# A nanobody against an exposed strand of a glucan branching enzyme

A protein surface that mixes exposed backbone, nonpolar side chains and charged groups poses a problem of compensation. A binder gains by covering the nonpolar parts, but each polar group it takes out of water needs a new partner. The site considered here lies on a 1,4-alpha-glucan branching enzyme from Alphaproteobacteria, of which the sequence below may be a single domain. All structures and effects on binding are computed estimates, and none has been tested by experiment.

Target sequence: MSASKTTTDHDTIRKWAESRDGHPARVKGASNGGLLRIDFGKPEERLEEISWEDFFRIFDENKLAFLFQDRTAEGKVSRFFKFIDRD

Starting nanobody: DVQLVESGGGLVQPGGSLRLSCAASGRITDDYAMGWFRQAPGKEREFIGAIFLAIDKTYYALSEYGRFTISRDNSKNTLYLQMNSLRPEDTAVYYCAASDQAYLTRARGYEYWGQGTLVTVSS

Residues are numbered sequentially along each chain, without an antibody numbering scheme. In the starting model, the nanobody's CDR3 loop lies along the target strand that carries F83, I84 and D85, while CDR2 covers target F80. Every mutation is in the nanobody. Each variant is made from and compared with the reference, the best design so far, which at first is the starting nanobody.

1. Y103->K replaces a CDR3 tyrosine that rests on target L35, L64 and F83 and hydrogen-bonds to the backbone of target G34 and L36. The mutation is predicted to weaken binding. No reliable placement of the variant emerges, probably because a charged amine is a poor substitute for a ring among nonpolar neighbors.

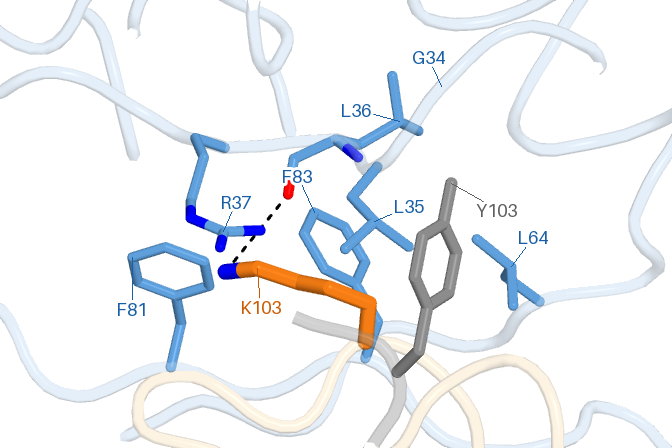
Y103->K is shown with the old side chain in gray, the new one in orange, and target residues including L35, L64 and F83 in blue. The close-ups each come from a single predicted structure, whose polar contacts are dashed; a bond that most other predictions lack is treated as absent in the text.

2. A33->K lengthens a CDR1 residue that only grazes target K82. The calculation favors this variant, and it becomes the reference. K33 now lies against target K82, although the hydrogen bonds from binder D31 to target K82 and from binder Y103 to target G34 are lost. Since both lysines are positive, the gain plausibly comes from contact along their hydrocarbon stems, with the charged tips held apart.

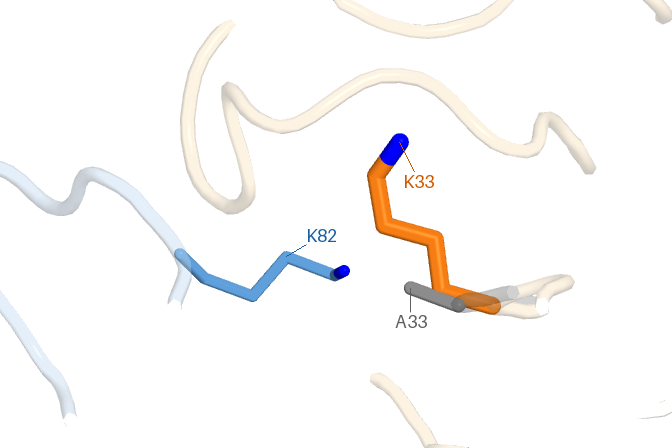
A33->K is shown beside target K82.

3. F52->N + R106->E alters two loops. In CDR2, F52 contacts target L67, F80 and K82; in CDR3, R106 forms a salt bridge with target D85 and a hydrogen bond to the backbone of target N62. Predicted binding is much weaker, and the complex has no dependable geometry. Placing a carboxylate near D85 and removing a nonpolar ring could both contribute.

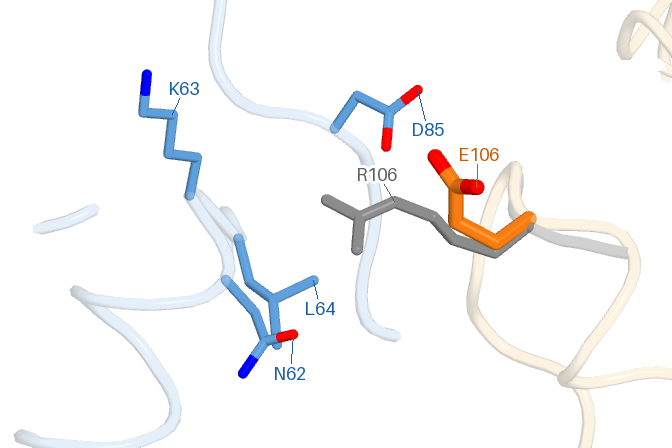
R106->E is overlaid on the reference pose, with target N62, K63, L64 and D85.

4. I55->V + D100->L shortens a CDR2 side chain that touches target F80 and removes the CDR3 carboxylate paired with target R46. The combination is strongly disfavored by the calculation. Its contacts cannot be assigned with confidence, and the cost may lie in reduced packing, the missing salt bridge or both.

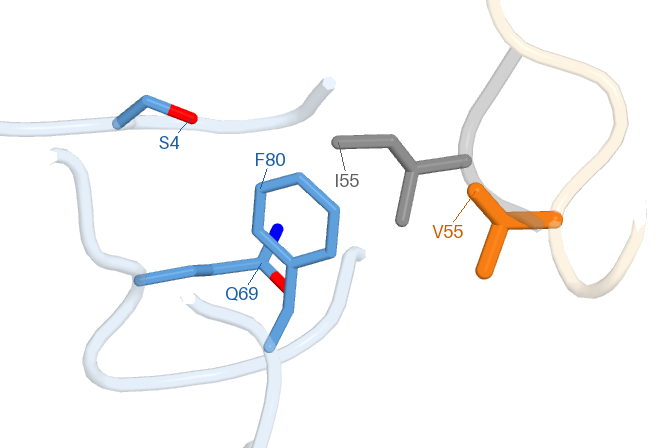
I55->V is shown with target S4, Q69 and F80.

5. T105->R changes a CDR3 threonine that sits against target I84 and hydrogen-bonds to both the backbone and the side chain of target D85. This is predicted to weaken binding greatly, and the model settles on no clear pose. Although arginine complements aspartate in charge, it is probably too long to reproduce the close polar contacts of threonine.

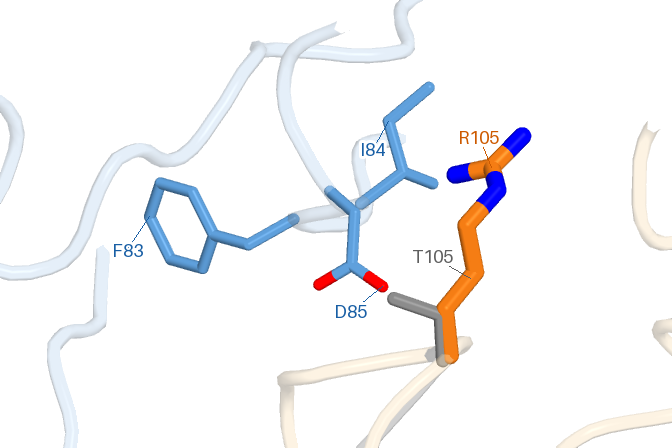
T105->R is superimposed on the reference pose beside target F83, I84 and D85.

6. K33->V puts a short, branched side chain in place of the CDR1 lysine lying against target K82. The calculation disfavors it. The bound arrangement is uncertain, but with both alanine and valine ranking below lysine, reach seems to matter more here than nonpolar character alone.

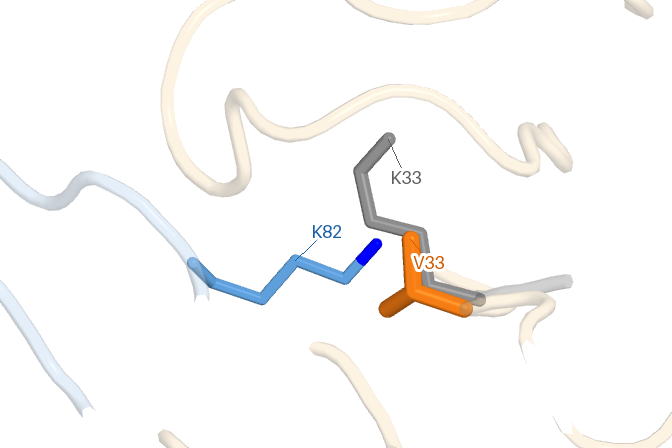
K33->V is shown next to target K82.

7. A54->K + T105->R combines a change at a CDR2 alanine, which has no persistent target contact in the reference, with replacement of the threonine that engages target I84 and D85. A large loss of binding is predicted, with no trustworthy pose. T105->R is strongly disfavored on its own, so the result says little about lysine at position 54.

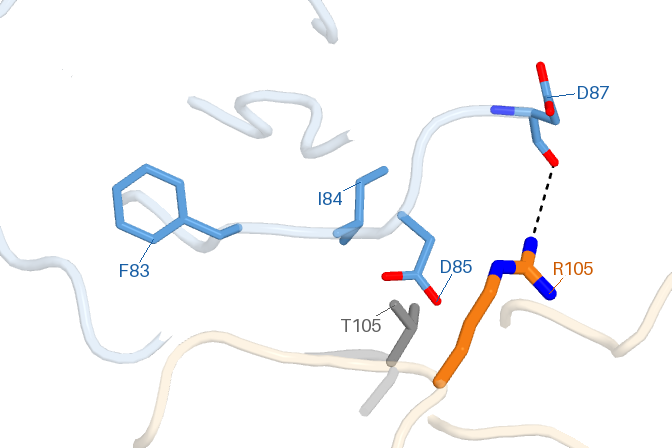
T105->R is shown with target F83, I84, D85 and D87.

8. A102->M enlarges a CDR3 alanine that fits against target F81 and F83 and shares a backbone hydrogen bond with F83. The variant is predicted to bind far more weakly. Its placement is unresolved, but where two backbones approach this closely, there is probably little room for a long side chain.

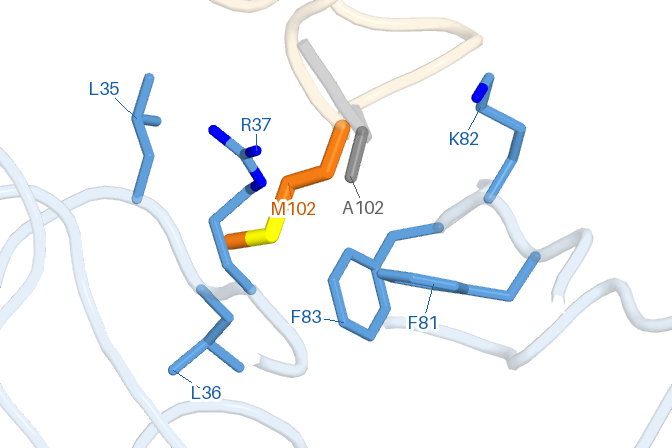
A102->M is laid onto the reference pose among target residues including R37, F81 and F83.

9. Y103->F + R106->S removes the hydroxyl from a tyrosine that touches target L35, L36, L64 and F83 and bonds to the L36 backbone. It also replaces the arginine that links target N62 and D85. The calculation strongly disfavors the pair and yields no well-defined complex. Lost polar contacts are a likely cause, though the share of each mutation is unknown.

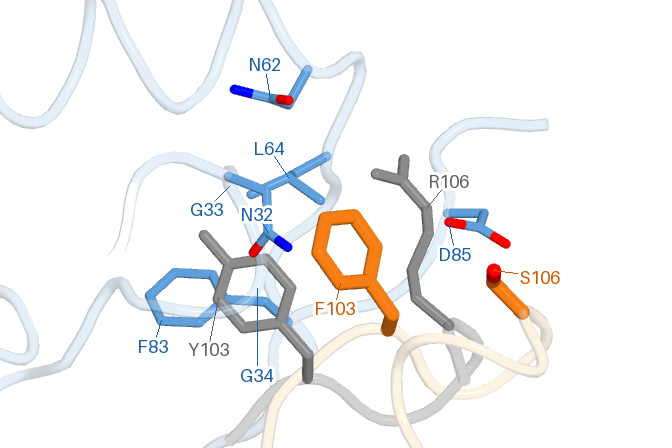
Y103->F + R106->S is shown with target residues including G34, N62, L64, F83 and D85.

10. K33->V + T105->K exchanges the lysine that contacts target K82 and the threonine that contacts target I84 and D85. Together they are predicted to weaken binding. No reliable contacts can be read from the model. Lysine probably cannot mimic the threonine's short-range hydrogen bonds, but K33->V is disfavored alone and could account for the result.

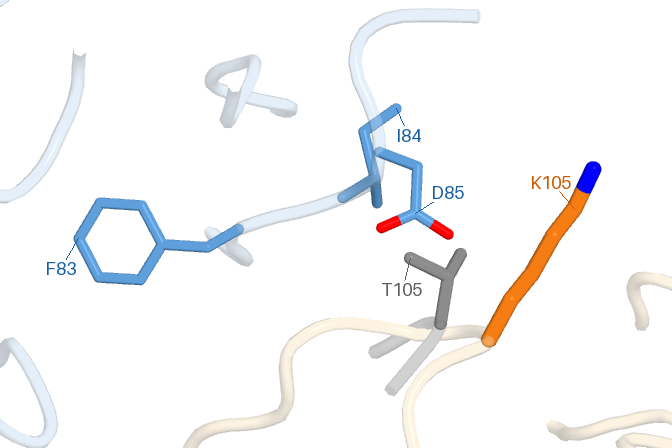
T105->K is shown beside target F83, I84 and D85.

11. L104->R introduces a charge at a CDR3 leucine that lies across target K82 and I84 while its backbone pairs with target F83. Computed binding falls sharply, and the pose becomes uncertain. Arginine would bring positive charge close to K82 and cover I84 with a more polar group, either of which might unsettle the backbone pairing.

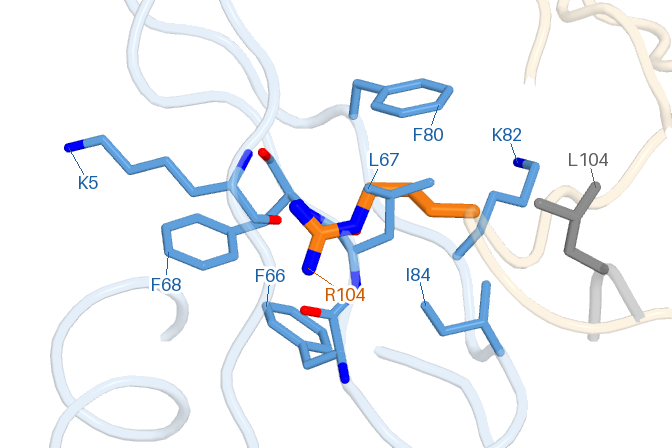
L104->R is overlaid on the reference pose with target residues including L67, F80, K82 and I84.

12. F52->L + Y103->L replaces two aromatic residues with leucine. F52 touches target L67, F80 and K82, while Y103 touches target L35, L36, L64 and F83 and bonds to the L36 backbone. The pair is predicted to strengthen binding and joins K33 in the new reference. L52 retains target F80 and K82, and L103 retains target L35 and F83. These reduced contacts do not explain the gain, and neither mutation can be credited alone, but they suggest that neither position requires a ring if it stays nonpolar.

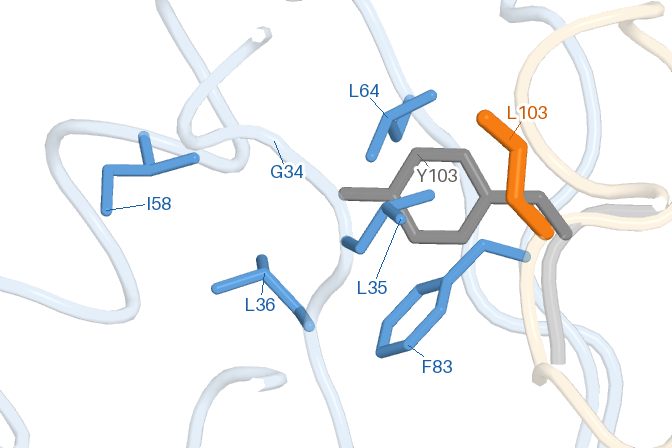
Y103->L is shown among target residues including L35, L36, L64 and F83.

13. A102->G + T105->G strips the side chains from the alanine on target F81 and F83 and the threonine on target I84 and D85. The variant is strongly disfavored by the calculation, which finds no convincing bound arrangement. Glycine offers neither a methyl group nor a hydroxyl, and it probably makes the loop more costly to order.

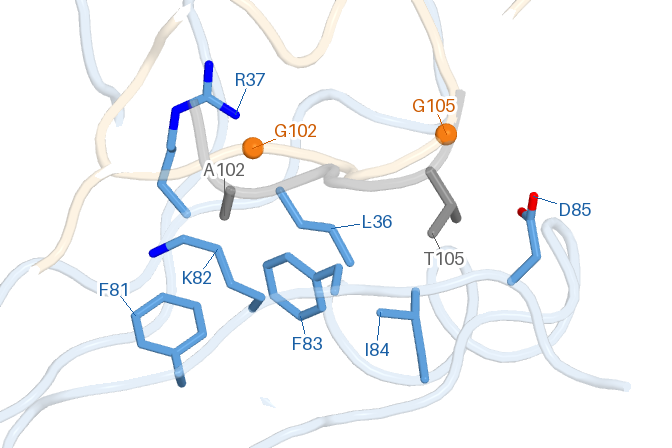
A102->G + T105->G is shown with target L36, R37 and F81 through D85.

14. A102->G alone removes the methyl group that meets target F81 and F83. Binding is predicted to weaken greatly, again without a settled pose. This mutation is therefore enough to explain variant 13. Glycine can still form backbone hydrogen bonds, so lost packing or added flexibility is the likelier cause.

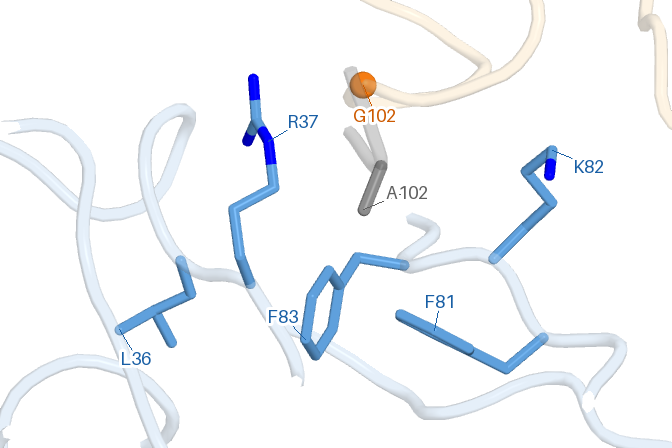
A102->G is shown with target L36, R37, F81, K82 and F83.

15. D100->Q + E111->K changes two acidic CDR3 residues: D100 forms a salt bridge with target R46, and E111 makes only marginal contact with it. The calculation predicts much weaker binding and leaves the complex poorly defined. Turning a negative patch positive beside an arginine plausibly replaces attraction with repulsion. As in variant 4, however, the effect of losing D100 is not isolated.

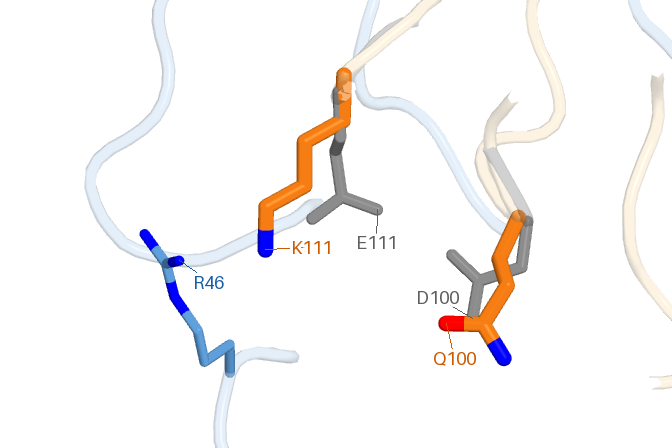
D100->Q + E111->K is shown near target R46.

16. R106->V replaces the arginine that, in this reference, bonds to the backbone of target N62 and K63 and pairs with target D85. The mutation is strongly disfavored by the calculation, and no secure pose results. Valine lacks the reach, charge and side-chain donors for these contacts, which suggests that losing R106 also contributes in variants 3 and 9.

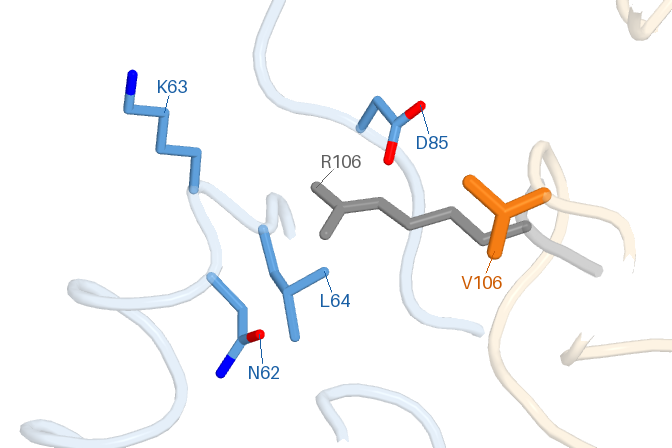
R106->V is shown with target N62, K63, L64 and D85.

17. Q101->V substitutes a branched nonpolar residue for a CDR3 glutamine resting on target L35. This is predicted to weaken binding greatly. Yet V101 still touches L35, and binder L103 gains a contact with target G34, so the contacts do not account for the loss. One possibility is that branching near the backbone strains the loop.

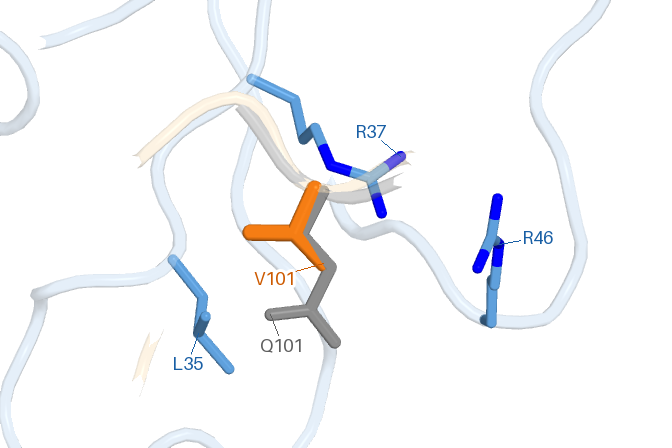
Q101->V is shown with target L35, R37 and R46.

18. A102->P places a ring at the alanine that contacts target F81 and F83 and pairs with the F83 backbone. The calculation favors the mutation, and it is carried into the reference. P102 keeps those contacts and adds one with target R37. Proline has no amide hydrogen, but its carbonyl can still accept the backbone hydrogen bond. Its compact ring probably adds packing and restrains the loop, whereas methionine may be too long and glycine too small and flexible.

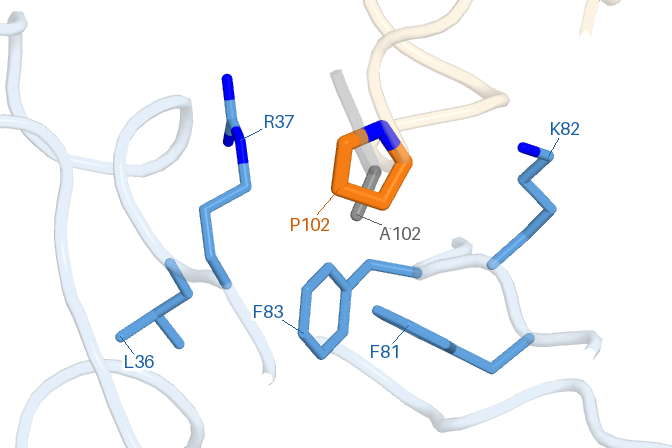
A102->P is shown with target L36, R37, F81, K82 and F83.

19. T105->W sets a bulky indole in place of the threonine that touches target I84 and hydrogen-bonds to target D85. Predicted binding is far weaker, and the variant cannot be placed reliably. As with arginine and lysine, the likely difficulty is fitting a large side chain where a small hydroxyl-bearing one lies close to the strand.

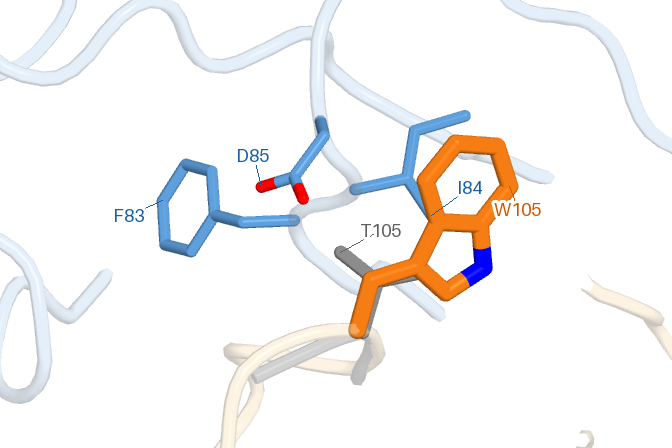
T105->W is shown beside target F83, I84 and D85.

The best design of the series is variant 18, which carries A33->K + F52->L + A102->P + Y103->L and is predicted to bind far more strongly than the starting nanobody.

Final nanobody: DVQLVESGGGLVQPGGSLRLSCAASGRITDDYKMGWFRQAPGKEREFIGAILLAIDKTYYALSEYGRFTISRDNSKNTLYLQMNSLRPEDTAVYYCAASDQPLLTRARGYEYWGQGTLVTVSS

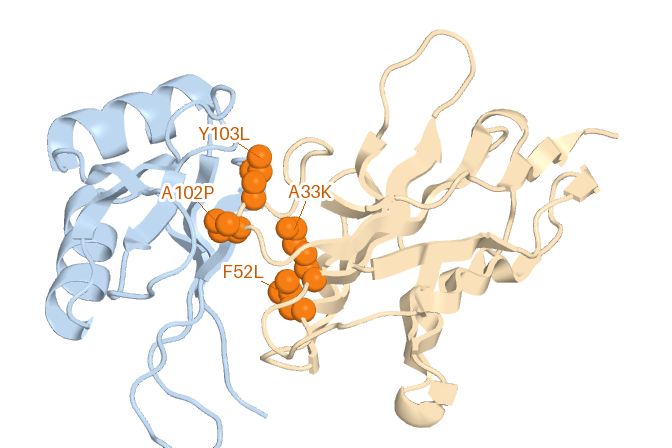
The whole final complex is shown with the target in pale blue, the nanobody in pale orange, and the side chains that differ from the start as orange spheres.

The predictions favor a binder whose residues 102 to 106 fit closely along the target strand from F81 to D85, with the backbones of 102 and 104 hydrogen-bonded to target F83. Position 102 suits a compact side chain, with proline ahead of alanine. Positions 103 and 104 suit nonpolar residues such as leucine, the first over target F83 and the second over target K82 and I84. The polar end of this segment is best served by threonine at 105 and arginine at 106, which both engage target D85, while the arginine also reaches the backbone of target N62 and K63.

Around this core, binder L52, A54 and I55 give target F80 a nonpolar cover, binder Y59 meets target I84, and framework L62 meets target D87. Lysine is preferred to alanine or valine at binder position 33, although its contact with target K82 is not evident in the final model. The calculations also favor keeping binder Q101 and, less certainly, the acidic residues near target R46. They disfavor glycine or methionine at 102, positive charge at 103 or 104, large side chains at 105, and loss of the arginine at 106.